Shaping a nanobody against an asparagine synthetase domain-containing protein

The target is an asparagine synthetase domain-containing protein from Geovibrionaceae, or possibly one domain of it.

Target sequence: METYFNKFDKVFVALSGGADSAAVLMMAVEYLGADRVTAFTCTGSHVFGHEIETAKEISAKLGVKHVCMVVDMPEQFYENAPDRCYHCKKATLAKIVEMAKGDTIFDGTNIDDDPRNRPGFRALQETGIISPLRDLGLGKSFTLDKVKPLDIDFHDESCKATRLTLPIDEERMDRVERVESLLRDRFRGLRYRLDDNRIEFKKPVRLSASDFENIVNAVGMIS

Starting nanobody: EVQLVESGGGLVQAGGSLRLSCAASGFTVSDNDMGWYRQAPGKQRVVVASIFPDGDIFYANSVKGRFTISRDNAKNTVYLQMNSLKPEDTAVYYCARYLLTPYHLSISWGQGTQVTVSS

Structure prediction before any mutation:
């Protein structure tokens, strides 16, 4: 750990609202000090609002300078083709590289991720961004243990566009966020598949009458 | 393809009755959770009544004793008998089909039928 981080001076950490990037930020602060670390969060209509608020909370708890920036998505993102994630990631990483101005950039990729099978991996390889968790052979179990002292309820959100199969627009992404925000506290990890009008549960559920009514009302608000 | 076609709406005086029908295709109504919803102007779409494969029935408190949900499995059709209608029952009424598995809840809607209750 210490030997790995000692070779860096000033670093930028690509911070989402997720546990992996939070763990990297904690490690960077622990070994370099908060004054040598800047947290960087890219946002836009495709990012859930609660993810941005979580990123702000992480940075505040660690005493780290936090820069939030809007990144406009390219037309290829809105087309919702199979390489959507590549185009989203590429636009995001290009913005972070521009803002870092040659300083080292860390991301939250860990050993349990299989980035070679994901469109975003290609975008990451096209940059000089460093993945400390992957370089150190650390996986999801490490990151979950590392972030426990933050006392933050982390969600596995992926972007709003993952809920869509038809071409993307901002109104449809907003509808996904509104439905999921009403149901997220009760059904951790649920997804609203807007184009199929379907609620997808991460784990098997048994719905009470109240649960059923709440789901149907949440979905009905968008018609 | 799943399709739900509502009919039987119209204008009726307070205290009157209407019978709504929902003709279903692409699935068997007796094997699915079926329901009626309504949406008043400027309001959210809310549940009115549901009928389940085992024959259990749910009614919203606002319609208990006045409305009756039923189905005719031979015609693959769900009904909503609405008695003692009040002006607050004025809404577009939607037939809904629910497919609930341990991992998913899918909802299909019809196009709706207008019910207007005059005072």
């Amino acid at each position: 750990m210490e030997t790995y981080f000692n070779k860096f001076d000033k670093v930028f950490v690509a911070l989402s609202g997720g546990a992996d990037s939070a763990a990297v930020l904690m490690m960077a602060v622990e070994y370099l000090g908060a004054d040598r670390v800047t947290a960087f969060t890219c946002t836009g209509s495709h990012v859930f609002g609660h993810e941005i608020e979580t990123a702000k909370e992480i940075s505040a708890k660690l005493g780290v300078k936090h820069v939030c920036m809007v990144v406009d998505m390219p037309e290829q993102f809105y087309e919702n083709a199979p390489d959507r994630c590549y185009h989203c990631k590429k636009a995001t990483l290009a913005k972070i590289v521009e803002m870092a101005k040659g300083d080292t950039i860390f991301d939250g990729t860990n050993i349990d991720d299989d980035p070679r099978n994901r469109p975003g991996f290609r975008a990451l390889q096209e940059t000089g961004i460093i993945s400390p968790l992957r370089d150190l052979g650390l996986g999801k179990s490490f990151t979950l243990d590392k972030v426990k002292p933050l006392d933050i309820d982390f969600h596995d959100e992926s972007c709003k566009a993952t809920r869509l199969t038809l071409p993307i627009d901002e109104e449809r992404m907003d509808r996904v966020e509104r439905v999921e925000s009403l149901l997220r506290d009760r059904f951790r990890g649920l997804r609203y598949r807007l184009d199929d009008n379907r609620i997808e549960f991460k784990k098997p559920v048994r719905l009470s009458a109240s649960d059923f009514e709440n789901i149907v009302n949440a979905v009905g608000m968008i018609s | 393809e799943v399709q739900l076609v509502e009919s039987g709406g119209g204008l009726v005086q307070a205290g009157g009755s209407l019978r709504l029908s929902c003709a279903a295709s692409g699935f068997t109504v007796s094997d699915n959770d079926m329901g009626w919803y309504r949406q008043a102007p400027g309001k959210q779409r809310v549940v009115v009544a549901s009928i389940f494969p085992d024959g259990d029935i749910f009614y919203a408190n606002s319609v208990k004793g006045r409305f009756t949900i039923s189905r005719d499995n031979a015609k693959n059709t769900v009904y909503l008998q609405m008695n003692s209608l009040k002006p607050e029952d004025t809404a577009v009424y939607y037939c809904a089909r629910y497919l609930l598995t341990p991992y998913h809840l899918s909802i299909s809607w019809g196009q709706g039928t207008q019910v207007t209750v005059s005072s």

The site lies near the target's C-terminus, where a strand (N197 to E200) leads through a loop into a helix (around A209 to M221). All structures and binding effects here come from computation, not experiment. Numbering is sequential along each chain rather than by an antibody scheme. Each variant alters the template, the best nanobody so far, which at first has no reliable placement on the target.

1. Should L100->F + P102->E + Y103->L, at CDR3 positions with no established contacts, go into affinity maturation? No; it is predicted to undermine binding, and the template stays. The variant cannot be placed reliably either, so contacts offer no explanation.

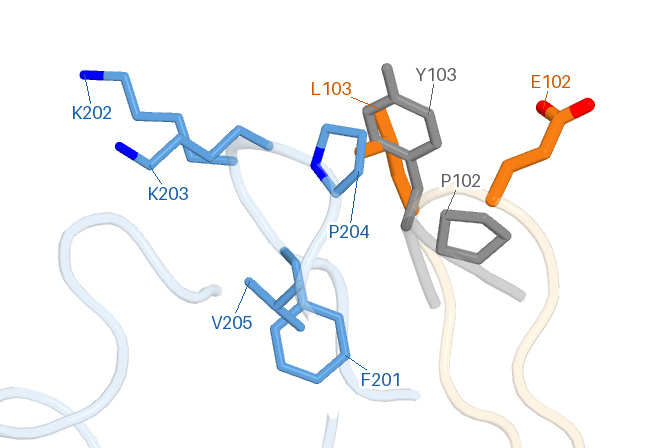
Y103->L and P102->E with target F201 to V205, showing old side chains in gray, new ones in orange and target residues in blue. The close-ups each come from a single predicted structure, whose polar contacts are dashed; the description keeps to bonds found in a majority of the models.

2. Will P102->V + I107->L, also in CDR3 and without known partners, let the nanobody engage more strongly? No, less strongly in the prediction. Its placement remains too uncertain to suggest a cause, and both substitutions are dropped.

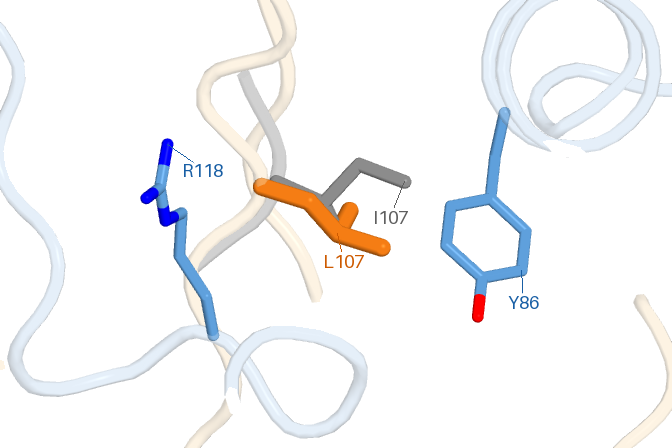
I107->L with target Y86 and R118, the old binder laid onto the new pose.

3. What is the consequence of Y98->F, at another CDR3 position with no defined contacts? Enhanced predicted binding, making this the template. The nanobody now settles with F98 against F212 and V216 of the target helix. Only a hydroxyl is removed, which suggests that this hydrophobic patch prefers a wholly nonpolar ring.

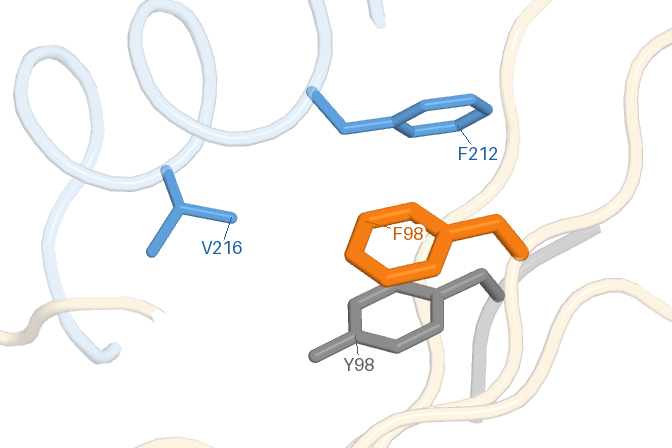
Y98->F with target F212 and V216.

4. CDR2's F58 grazes target A209, and CDR3's S106 grazes target N197 and R198. What does F58->L + S106->A do to predicted affinity? It raises it, and both substitutions carry forward. L58 has no steady contact, A106 grazes the same pair, and nanobody L105 loses its packing against target L207. These contacts do not explain the gain, and neither substitution can claim it alone.

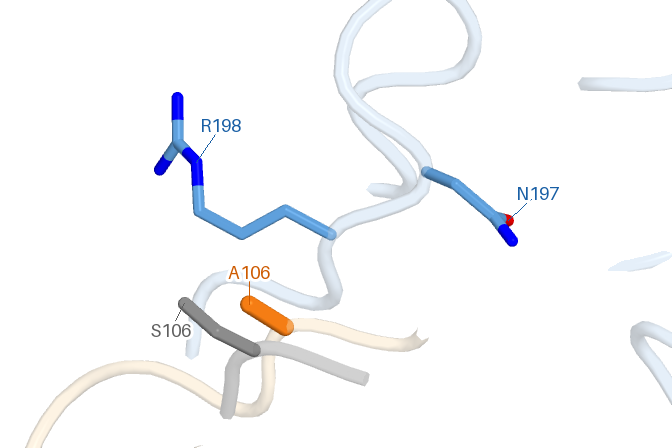
S106->A with target N197 and R198.

5. Nanobody F98 rests on target F212 and V216, while CDR3's H104 hydrogen-bonds to target R198 and lies against R198 and E200. Should F98->L + H104->Y be adopted? No; it is predicted to undermine binding severely, and no reliable placement remains. Leucine may underfill the helix patch, or tyrosine may crowd the strand, but their effects cannot be separated.

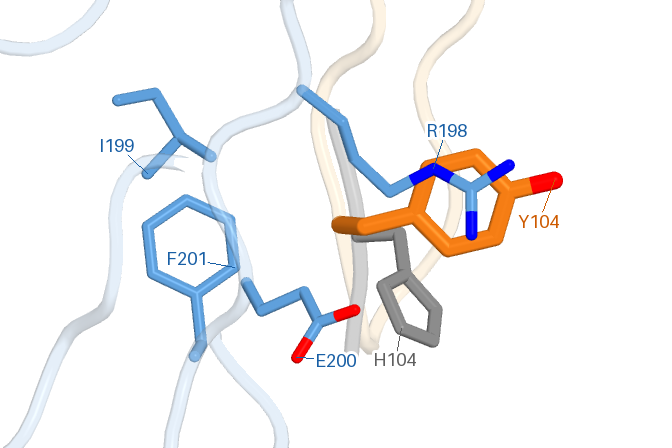
H104->Y with target R198 to F201.

6. In CDR3, Y103 and L105 form backbone hydrogen bonds with target F201 and I199, respectively. Y103 also lies along target K202 to P204, L105 nestles among target F201, F212 and I215, and A106 skims target N197 and R198. Will Y103->D + L105->Y + A106->Y strengthen engagement? No, modelled binding is far weaker, and the template stands. The nanobody loses its defined position, perhaps because the added rings crowd a closely paired stretch of backbone.

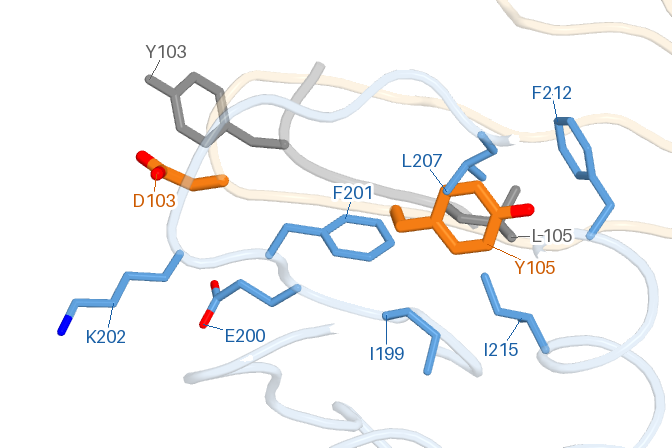
L105->Y and Y103->D with target residues including I199, F201, F212 and I215.

7. What follows from H104->S alone, replacing the histidine that meets target R198 and E200? Enhanced computed binding, and a new template. S104 lies against R198 without the hydrogen bond, and nanobody A106 now packs there too. A smaller side chain may let CDR3 sit closer to the strand, outweighing the lost bond.

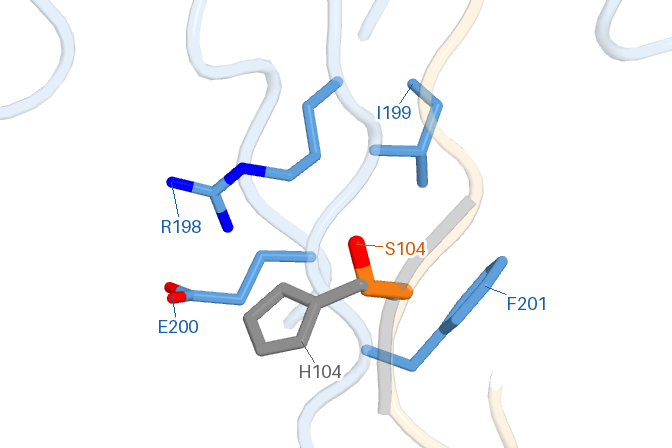
H104->S with target R198 to F201.

8. Nanobody L100 leans on L207 in the target loop. What does L100->S do to affinity? It leaves the prediction about the same, so the template keeps leucine. S100 only brushes L207, but nanobody L105 gains contact with that residue, possibly compensating.

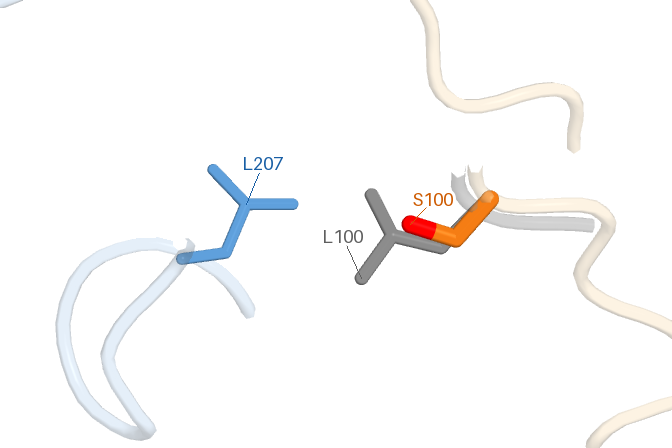
L100->S with target L207.

9. Should Y103->F go forward, at a position that bonds to target F201 through the backbone and rests on target K203 and P204? It is optional; predicted binding seems unaffected, and the template retains tyrosine. F103 preserves all these contacts, suggesting that the hydroxyl contributes little here.

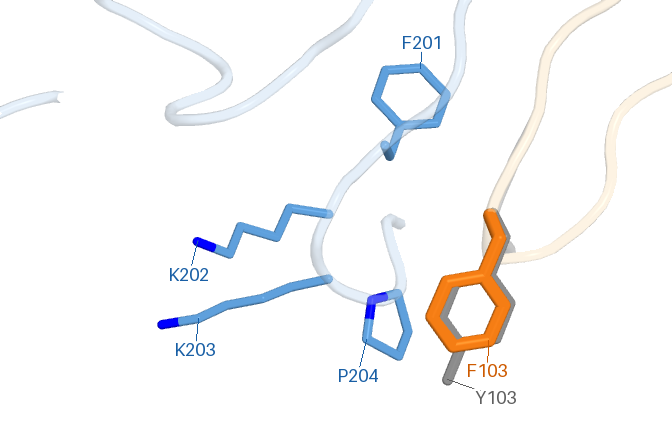
Y103->F with target F201 to P204.

10. CDR2's D56 has no steady partner, while L100 still meets target L207. Will D56->S + L100->I let the nanobody engage more strongly? Yes, more strongly in the model, and both join the template. S56 makes no lasting contact, and I100 lightly touches target F212 instead of L207. Isoleucine's branching or the lost negative charge might help, but the contacts leave the cause unclear.

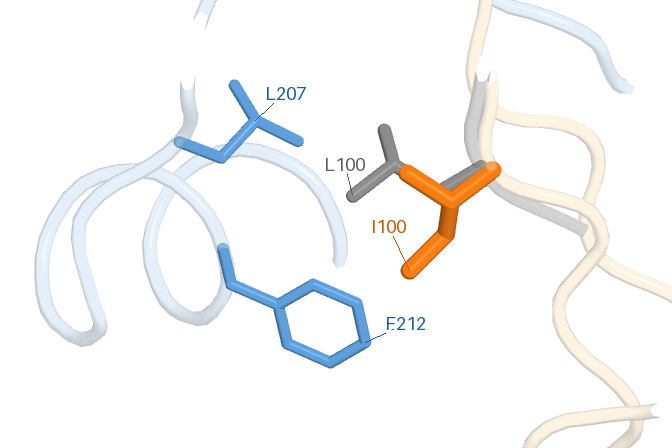
L100->I with target L207 and F212.

11. What is the consequence of S30->G, at a CDR1 position with no consistent target contact? Essentially unaltered predicted binding, and the template is unchanged. G30 also lacks a partner, so this position probably lies outside the interface.

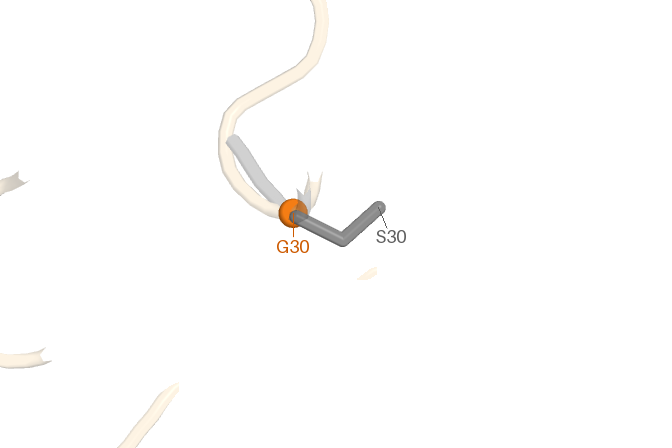
S30->G, with no target residue close enough to draw.

12. CDR2's P53 and I57 have no steady partners, and CDR3's A106 sits against target R198. What does P53->S + I57->T + A106->S do to expected affinity? It raises it, and all three are kept. S53 and T57 remain unengaged, while the restored S106 still meets R198. In the nanobody framework, Y37 gains a hydrogen bond to target V216's backbone, Q44 reaches target M221 and R45 meets target G220, although W109 leaves V216. The gain may reflect better seating on the helix, which no single substitution can be credited with.

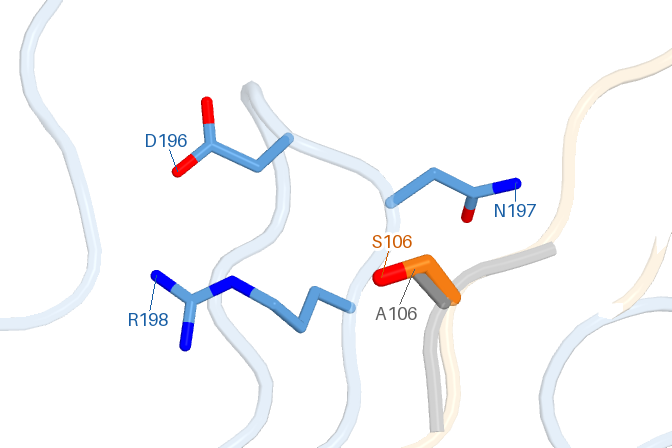
A106->S with target D196, N197 and R198.

13. CDR2's S50 touches target F212, and CDR3's S104 touches target R198. Should S50->V + S104->G go into affinity maturation? No; it seems to undermine modelled binding. V50 still meets F212, whereas G104 loses R198 and only skims target I199 to F201. Glycine may remove useful packing and loosen the strand, though valine could also contribute.

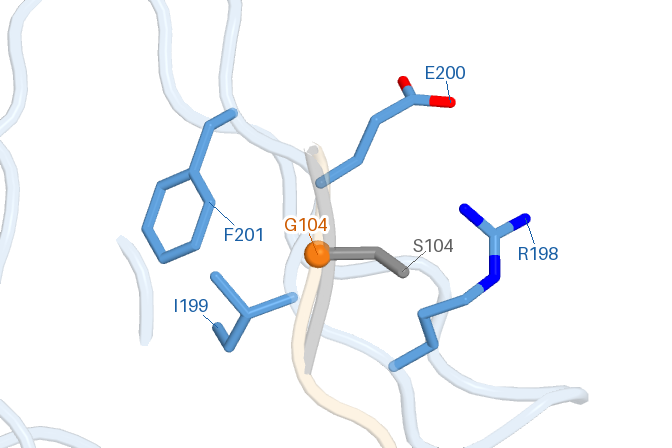
S104->G with target R198 to F201.

14. Nanobody L105 pairs its backbone with target I199 and tucks against target F212, I215 and V216. Will L105->Y alone strengthen engagement? No, predicted binding is far weaker, so leucine stays. As in variant 6, no dependable placement survives. Tyrosine is probably too bulky or polar for this hydrophobic space between strand and helix.

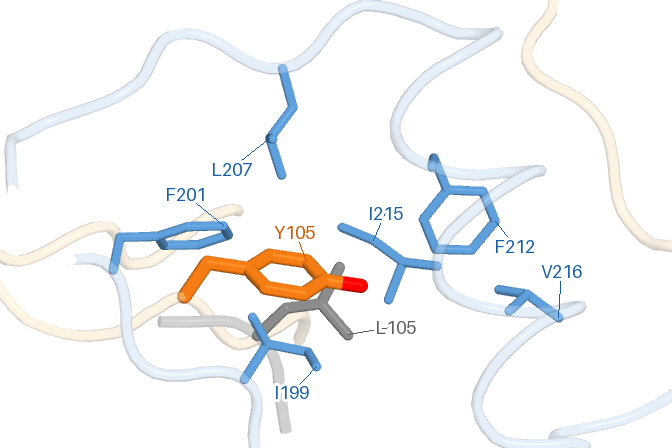
L105->Y with target residues including I199, F212, I215 and V216.

15. What follows from F52->P, replacing a CDR2 ring that rests on target F212? Reduced predicted binding, so the template holds. P52 makes no steady contact. Nanobody Y37 loses its bond to target V216, and R45 its packing on target G220 and S223, although nanobody W109 regains V216. Losing the ring, or constraining the backbone with proline, may shift the framework on the helix.

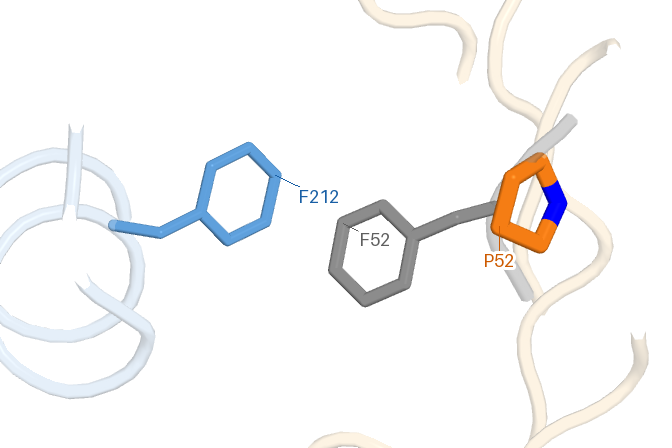
F52->P with target F212.

The best design is variant 12, predicted to bind far better than the start. It carries P53->S + D56->S + I57->T + F58->L + Y98->F + L100->I + H104->S, with position 106 back at serine.

Final sequence: EVQLVESGGGLVQAGGSLRLSCAASGFTVSDNDMGWYRQAPGKQRVVVASIFSDGSTLYANSVKGRFTISRDNAKNTVYLQMNSLKPEDTAVYYCARFLITPYSLSISWGQGTQVTVSS

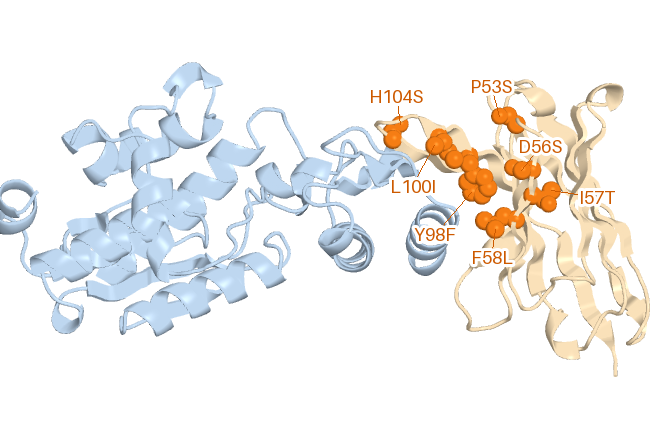
The final complex, with the target pale blue, the nanobody pale orange and side chains that differ from the start as orange spheres.

The predictions favor a CDR3 that runs alongside the target's strand and loop, with nanobody P102, Y103, L105 and I107 making backbone hydrogen bonds to target V205, F201, I199 and N197, respectively. Beside target R198, they favor small side chains: serine at 104, and serine or alanine at 106. Either tyrosine or phenylalanine suits 103.

On the target helix, they favor nonpolar cover for F212 and V216, notably from nanobody F98 and L105, with F52, L58 and I100 also surrounding F212. Framework Y37, Q44, R45, V47 and W109 extend the interface toward the target's C-terminus.

The clearest things to avoid are tyrosine at nanobody positions 105 and 98, and proline at 52. Leucine at 98, tyrosine or glycine at 104, and tyrosine at 106 are also suspect, though each appears only alongside other substitutions.